User: Here are the two chains I want to understand.
Target, a DUF86 domain-containing protein from Actinomycetota (possibly one domain of it): MSRHDGDRLDDITAAIHAIRTHTERGPVSDALVRDAVRIRLLEIGEAVKALDAELTVSEPEIPWRQLTA
Starting binder, an 86-residue minibinder: SPDKFVDRVLKMLDKSGKNPPKAIIIGIAVIIKIWTAIVAVNDKNNPHGKSSDKTKELAEDLEEELLVALEILEEAIKKVKEEDDS

A model of the two together, with the target as the first chain:
């Protein structure tokens, strides 16, 4: 695993922690909480796209369009 | 039901622990599917941000599923980083 892949995995971990923080502030039934969580999910998507091809193995389709709806 | 689907996928992720990079991709797909369900529940009943009590309960039940899936994804990431350290 390259240093860049390690940094991208750290970005994903940080986004996971941010989602936990947002859900601690309020429930996902709150539109403001949902918007905050959506931003973190988009950050995870960008980090995954930047991962080395060997790590990602482009088999599963990630439904990114559902994040932008 | 979404609960049974999520439980099955989480068990598959646990079994897939011998291939942590693949588990990361599957975990992200699962998280997005749960998120899509949360959004759909809220969109049906409240296009302008006002939620019913039933909608709040359904979204919060799915929120617990989301948080469990996030924990599993984080563990898969740790495993990938641990294998690289050796």
């Amino acid at each position: 695993m390259s240093r860049h892949d390690g940094d991208r995995l750290d970005d994903i971990t940080a986004a996971i922690h941010a989602i936990r923080t947002h859900t601690e502030r309020g429930p996902v039934s709150d539109a403001l909480v949902r918007d905050a969580v959506r931003i973190r999910l988009l950050e995870i998507g960008e980090a995954v796209k930047a991962l080395d091809a060997e790590l990602t193995v482009s088999e599963p389709e990630i439904p990114w369009r559902q994040l932008t709806a | 039901s979404p609960d049974k689907f999520v439980d099955r996928v989480l068990k598959m992720l646990d079994k897939s622990g011998k291939n942590p990079p693949k588990a990361i991709i599957i975990g992200i797909a699962v998280i997005i599917k749960i998120w899509t369900a949360i959004v759909a529940v809220n969109d049906k009943n409240n296009p302008h941000g006002k939620s019913s009590d039933k909608t709040k309960e359904l979204a919060e039940d799915l929120e617990e599923e989301l948080l469990v899936a996030l924990e599993i994804l984080e563990e898969a990431i740790k495993k990938v980083k641990e294998e690289d350290d050796s």
What does the site look like?

Expert: The binder lays its helices 2 and 3 against the target. Helix 3 places L70, L73, I77 and V80 along the target's L9, I12, I16 and I19, flanked by E74 near H17 and R20 and K81 near D10. Helix 2 runs past the target's V48, L55, I62 and W64, with W35 among R34, V37, R38 and L41. Near the target's V28 loop sit the binder's I38 and E63. All the structures and outcomes we discuss are computed predictions; none has been measured.

User: Start with T36D + N42L + E71I. In the binder, T36 hydrogen-bonds to the target's Q66, N42 hydrogen-bonds to R34, and E71 only grazes R20. How does this design fare?

Expert: Predicted binding is essentially unchanged, so the starting design remains the current lead. D36 has little contact with Q66, and I71 has no steady partner. L42 packs on the target's S29 and R34, so contact made by a nonpolar side chain probably offsets the lost hydrogen bond there.

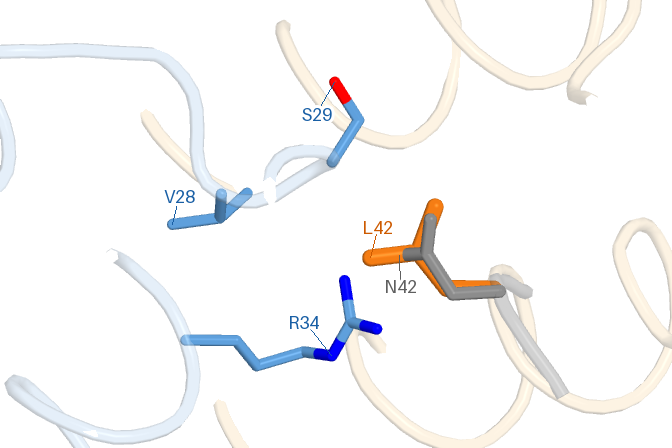
Close-up of N42L near target residues V28, S29 and R34, with the old side chain gray, the new one orange and the target blue. Here and below, any dashes link polar atoms that lie close in one sampled model; the text follows the consensus of the predictions, so the two can differ.

User: Next, N42E + L70D + E71Y. N42 and E71 are as before, and L70 packs on the target's I16 and I19.

Expert: This design ranks far lower, and the lead stays. The model settles on no reliable placement, so there are no new contacts to interpret. A likely contributor is L70D, which puts a negative charge where leucine met two isoleucines, but the three changes can't be separated.

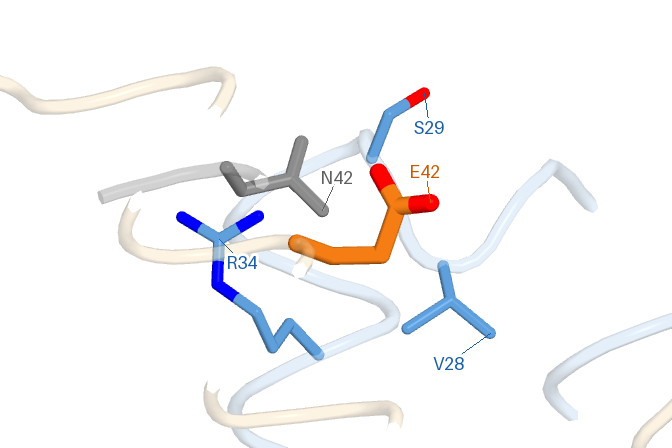
Close-up of N42E near target residues V28, S29 and R34.

User: Now I28A + A59M + D84A. I28 packs on the target's I44, V48, I62 and W64. A59 just reaches V28, and D84 hydrogen-bonds to the backbone of M1.

Expert: Predicted binding is improved, and this design becomes the current lead. A28 keeps only V48, and A84 still packs on M1 without the hydrogen bond. M59 packs on the target's V28 and S29, and the unchanged L73 adds I12. The longer, nonpolar M59 may help by covering more of the loop, though no single change can be credited.

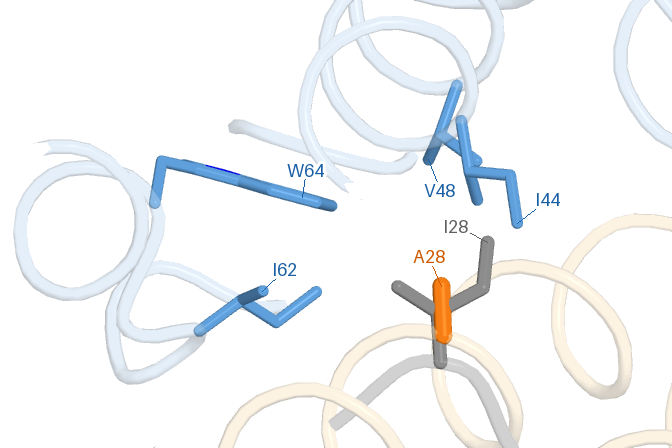
Close-up of I28A near target residues I44, V48, I62 and W64.

User: From that lead, try E63D + E71L + L73I. E63 hydrogen-bonds to the backbone of the target's V28, E71 has little contact, and L73 packs on I12 and I16.

Expert: Predicted binding is strongly reduced, and the lead holds. Again the model gives no trustworthy pose. Aspartate is shorter than glutamate and may not reach V28 as well, but that is only a guess, and the contacts can't say which change matters.

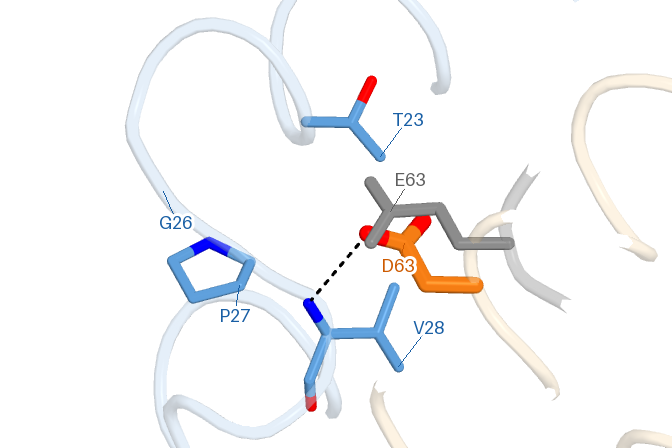
Close-up of E63D near target residues T23, G26, P27 and V28.

User: What about A29S + N46E + K81R? A29 lies at the edge of the target's I62, N46 touches nothing steadily, and K81 packs on L9 and forms a salt bridge with D10.

Expert: There is no real change in predicted binding, and the lead is kept. R81 packs on L9 and pairs with D10 just as lysine did, which fits one positive charge replacing another. S29 and E46 make only marginal contacts, with the target's T68 and R34.

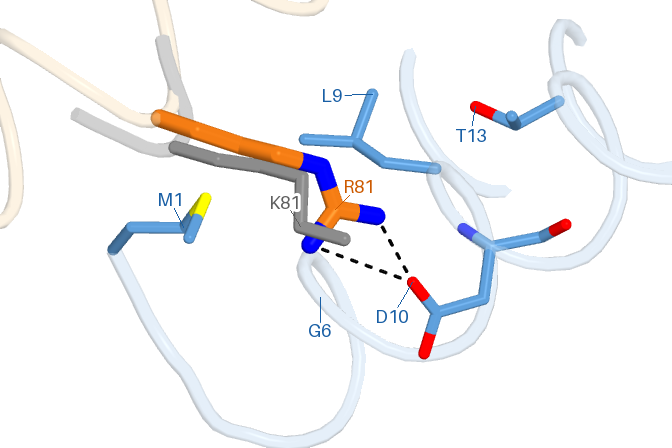
Close-up of K81R near target residues M1, G6, L9, D10 and T13.

User: Then P21V + I24F + E63F. P21 packs on the target's L55, I24 brushes L9, I12 and L51, and E63 holds the V28 backbone.

Expert: This one ranks lower, so it isn't carried forward. V21 keeps L55, and F24 packs on the target's L9, I12, V48 and L51. F63 packs on T23, V28 and V37, but phenylalanine can't replace glutamate's hydrogen bond to V28. That loss may outweigh the added packing, although N42 also loses its bond to R34 and the changes came together.

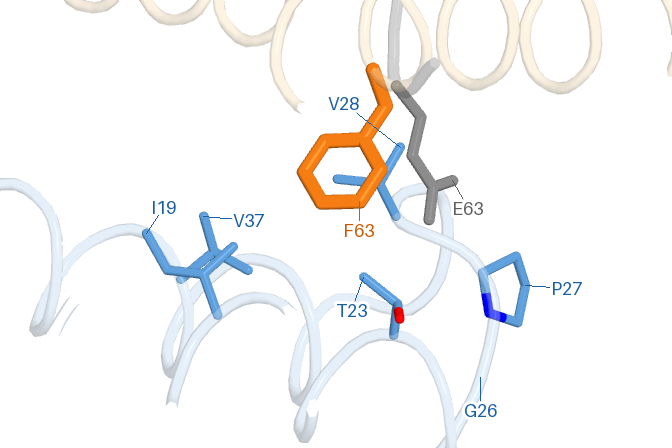
Close-up of E63F near target residues I19, T23, G26, P27, V28 and V37.

User: Still from the same lead, I24Q + N42I + L73N. I24 has light contacts with L9, I12 and L51, N42 hydrogen-bonds to R34, and L73 packs on I12 and I16.

Expert: Predicted binding is strongly reduced, and the lead stands. No dependable pose emerges. Two of the changes put polar side chains beside nonpolar target residues, a plausible cost, but their separate effects are unknown.

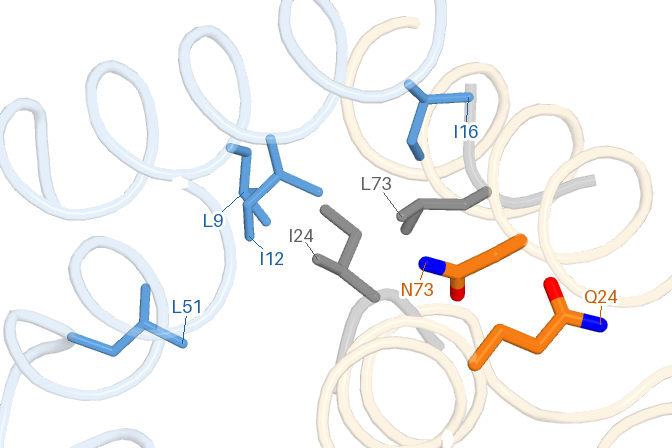
Close-up of L73N and I24Q near target residues L9, I12, I16 and L51.

User: Consider P21Q + E74F + I77F. P21 packs on L55, E74 hydrogen-bonds to the target's H17 and forms a salt bridge with R20, and I77 packs on L9 and I12.

Expert: The design ranks far lower, leaving the lead in place. Q21 still packs on L55. F74 packs on R20 but loses both polar links, and F77 touches I16 instead of L9 and I12. Losing the negative charge opposite R20 probably hurts, with the bulkier F77 a possible second cause.

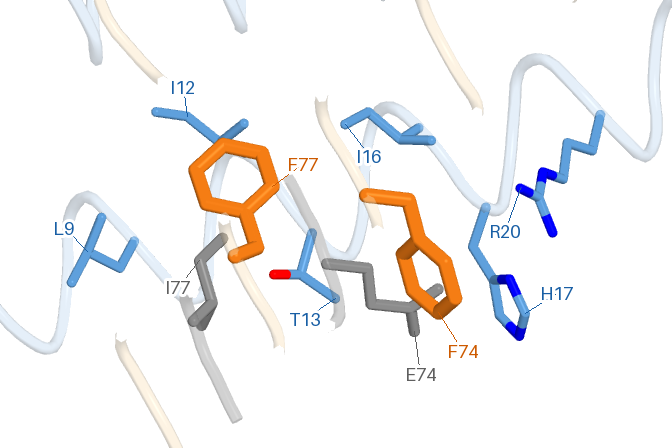
Close-up of I77F and E74F near target residues L9, I12, T13, I16, H17 and R20.

User: And I32V + L73F + I77V? In the lead, I32 packs on the target's W64 and L67, L73 on I12 and I16, and I77 on L9 and I12.

Expert: Predicted binding is about the same, and the lead does not change. V32 packs on P63 and L67, F73 keeps I12 and I16 and adds I44, and V77 keeps only L9. All three replacements remain nonpolar, which probably explains why the set is tolerated.

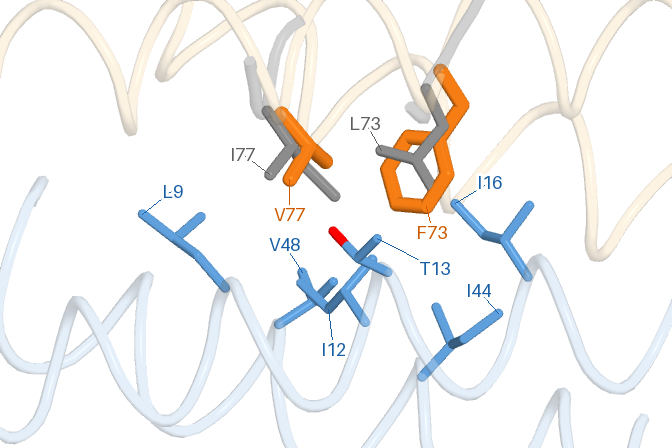
Close-up of L73F and I77V near target residues L9, I12, T13, I16, I44 and V48.

User: Next, K15A + I25K + A29S. K15 has no steady contact, I25 packs on the target's L55, E59 and I62, and A29 barely meets I62.

Expert: Predicted binding is improved, and this design is the new current lead. K25 packs on the target's D52 and E59 and forms a salt bridge with D52. A15 touches nothing, and S29 has only a faint contact with P63. The positive charge facing two acidic residues is the likeliest reason, though the changes were not tested apart.

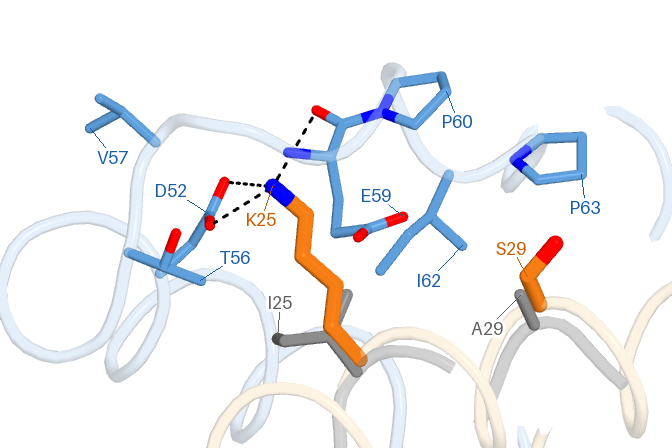
Close-up of I25K and A29S near target residues D52, T56, V57, E59, P60, I62 and P63.

User: Building on that, K25R + M59L + L73S. K25 pairs with D52, M59 packs on V28 and S29, and L73 on I12 and I16.

Expert: Predicted binding is strongly reduced, and the lead remains. The binder shifts in its predicted pose, and none of the three new residues keeps a steady target contact. Small, polar L73S is a reasonable suspect beside two isoleucines, but the shift prevents a clean assignment.

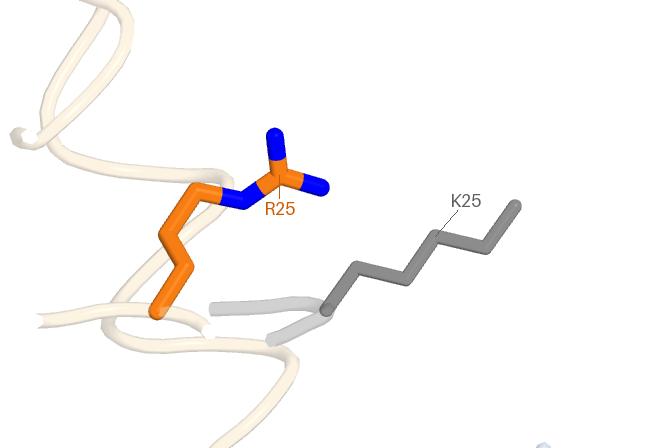
Close-up of K25R, with the old binder laid onto the new pose and no target residue close enough to be drawn.

User: How about A28D + E74Q + K81W? A28 packs on the target's V48, E74 links to H17 and R20, and K81 packs on L9 and pairs with D10.

Expert: It ranks lower and is set aside. D28 still touches V48, while Q74 keeps a hydrogen bond to R20 but no salt bridge. W81 packs on the target's M1, G6 and L9 and gives up the charge pair with D10. Lost charge pairing at 74 and 81 may contribute, as may the unchanged I32 losing P63, W64 and L67.

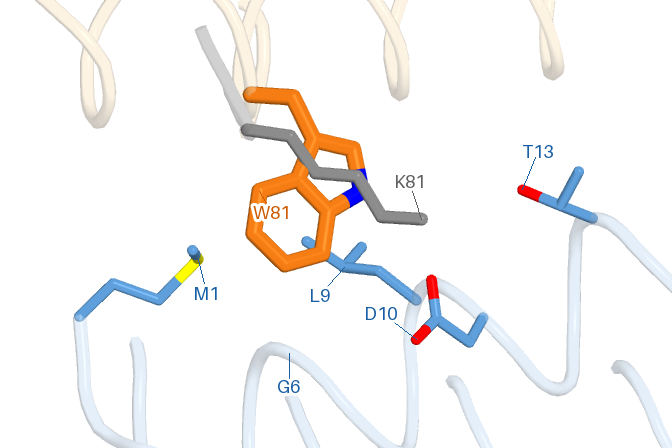
Close-up of K81W near target residues M1, G6, L9, D10 and T13.

User: Now L70F + E71K + A84I. L70 packs on I16 and I19, E71 grazes R20, and A84 packs on M1.

Expert: Predicted binding is strongly reduced, with no change of lead. Yet F70 keeps I16 and I19 and adds the target's L41, K71 still only grazes R20, and I84 still packs on M1. The contacts don't explain this drop.

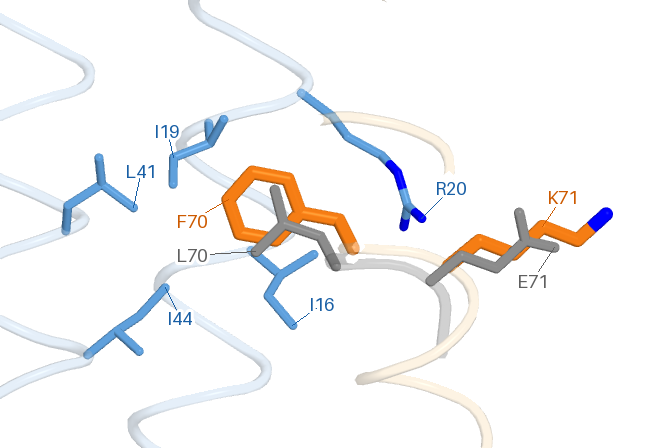
Close-up of L70F and E71K near target residues I16, I19, R20, L41 and I44.

User: Try P21L + L70E + E71M. P21 packs on L55, L70 on I16 and I19, and E71 has only that slight contact with R20.

Expert: This design also ranks lower, and the lead persists. L21 reaches the target's L51, D52 and L55. E70 gains a salt bridge with R20 but loses I19, and M71 adds little. A charge at 70 probably suits the nonpolar surface poorly even with a partner nearby, though the other changes may share the blame.

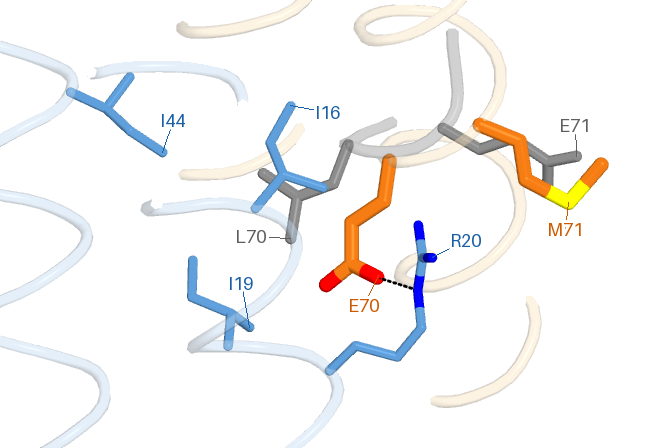
Close-up of L70E and E71M near target residues I16, I19, R20 and I44.

User: What of K22R + I24F + L73V? K22 forms a salt bridge with the target's E59, I24 lightly touches L9, I12 and V48, and L73 packs on I12 and I16.

Expert: Predicted binding is strongly reduced, so the lead is retained. R22 has no steady contact, despite keeping the positive charge. F24 packs on L9, I12, V48 and L51, while the smaller V73 keeps only I16. The lost E59 pairing and thinner packing at 73 are possible causes.

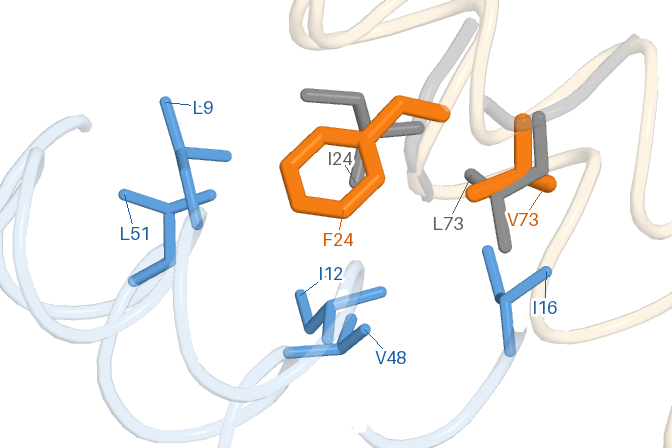
Close-up of I24F and L73V near target residues L9, I12, I16, V48 and L51.

User: Last, K22H + K25R + N42E. K22 pairs with E59, K25 with D52, and N42 hydrogen-bonds to R34.

Expert: It ranks lower, and the current lead survives. R25 keeps D52 and E59 and adds hydrogen bonds to the backbone of the target's E59 and P60; E42 forms a salt bridge with R34. H22 barely meets E59, so the weakened charge pairing there may matter, but the gains elsewhere leave the result only partly explained.

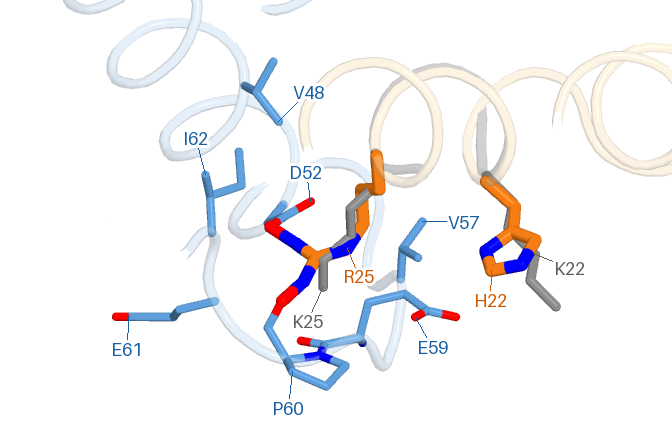
Close-up of K25R and K22H near target residues V48, D52, V57, E59, P60, E61 and I62.

User: Which design is best overall, then?

Expert: The one carrying K15A + I25K + I28A + A29S + A59M + D84A. Its predicted binding is greatly improved over the starting design, and its predicted interface is confident.
Final binder: SPDKFVDRVLKMLDASGKNPPKAIKIGASVIIKIWTAIVAVNDKNNPHGKSSDKTKELMEDLEEELLVALEILEEAIKKVKEEADS

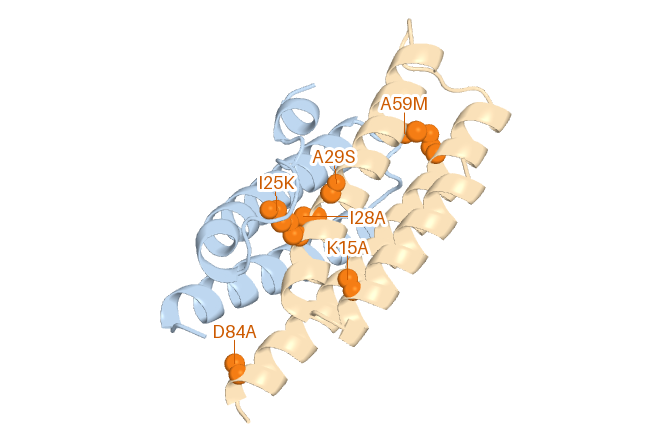
The whole final complex, with the target pale blue, the binder pale orange and the side chains that differ from the start shown as orange spheres.

User: What does this target want from a binder?

Expert: The predictions favor a nonpolar core edged with matched charges. On binder helix 3, keep leucine at 70 and a sizeable nonpolar residue at 73, facing the target's I12, I16 and I19. Aspartate, glutamate and phenylalanine at 70 all appear in lower-ranked designs. At 73, phenylalanine is tolerated in one combination, while isoleucine, valine, serine and asparagine accompany large drops. Position 77 accepts valine in that same combination; phenylalanine there comes with a loss.

Around that core, favor glutamate at 74 for H17 and R20, and lysine or arginine at 81 for D10. Glutamate at 63 suits the V28 backbone better than the aspartate or phenylalanine designs suggest for those residues. On helix 2, lysines at 22 and 25 face the acidic E59 and D52. Arginine at 25 can keep those contacts, but both designs containing it rank lower for reasons not isolated.

Small alanine at 28 and methionine at 59 belong to the improved designs, while P21 and I24 are best left alone: every design changing either ranks lower. Position 42 is less clear, since leucine is tolerated but glutamate and isoleucine appear in weaker designs. Avoid polar or charged residues against the isoleucines, and avoid trading a charge pair for aromatic bulk. Because changes came in groups, these remain predicted preferences, not proven rules.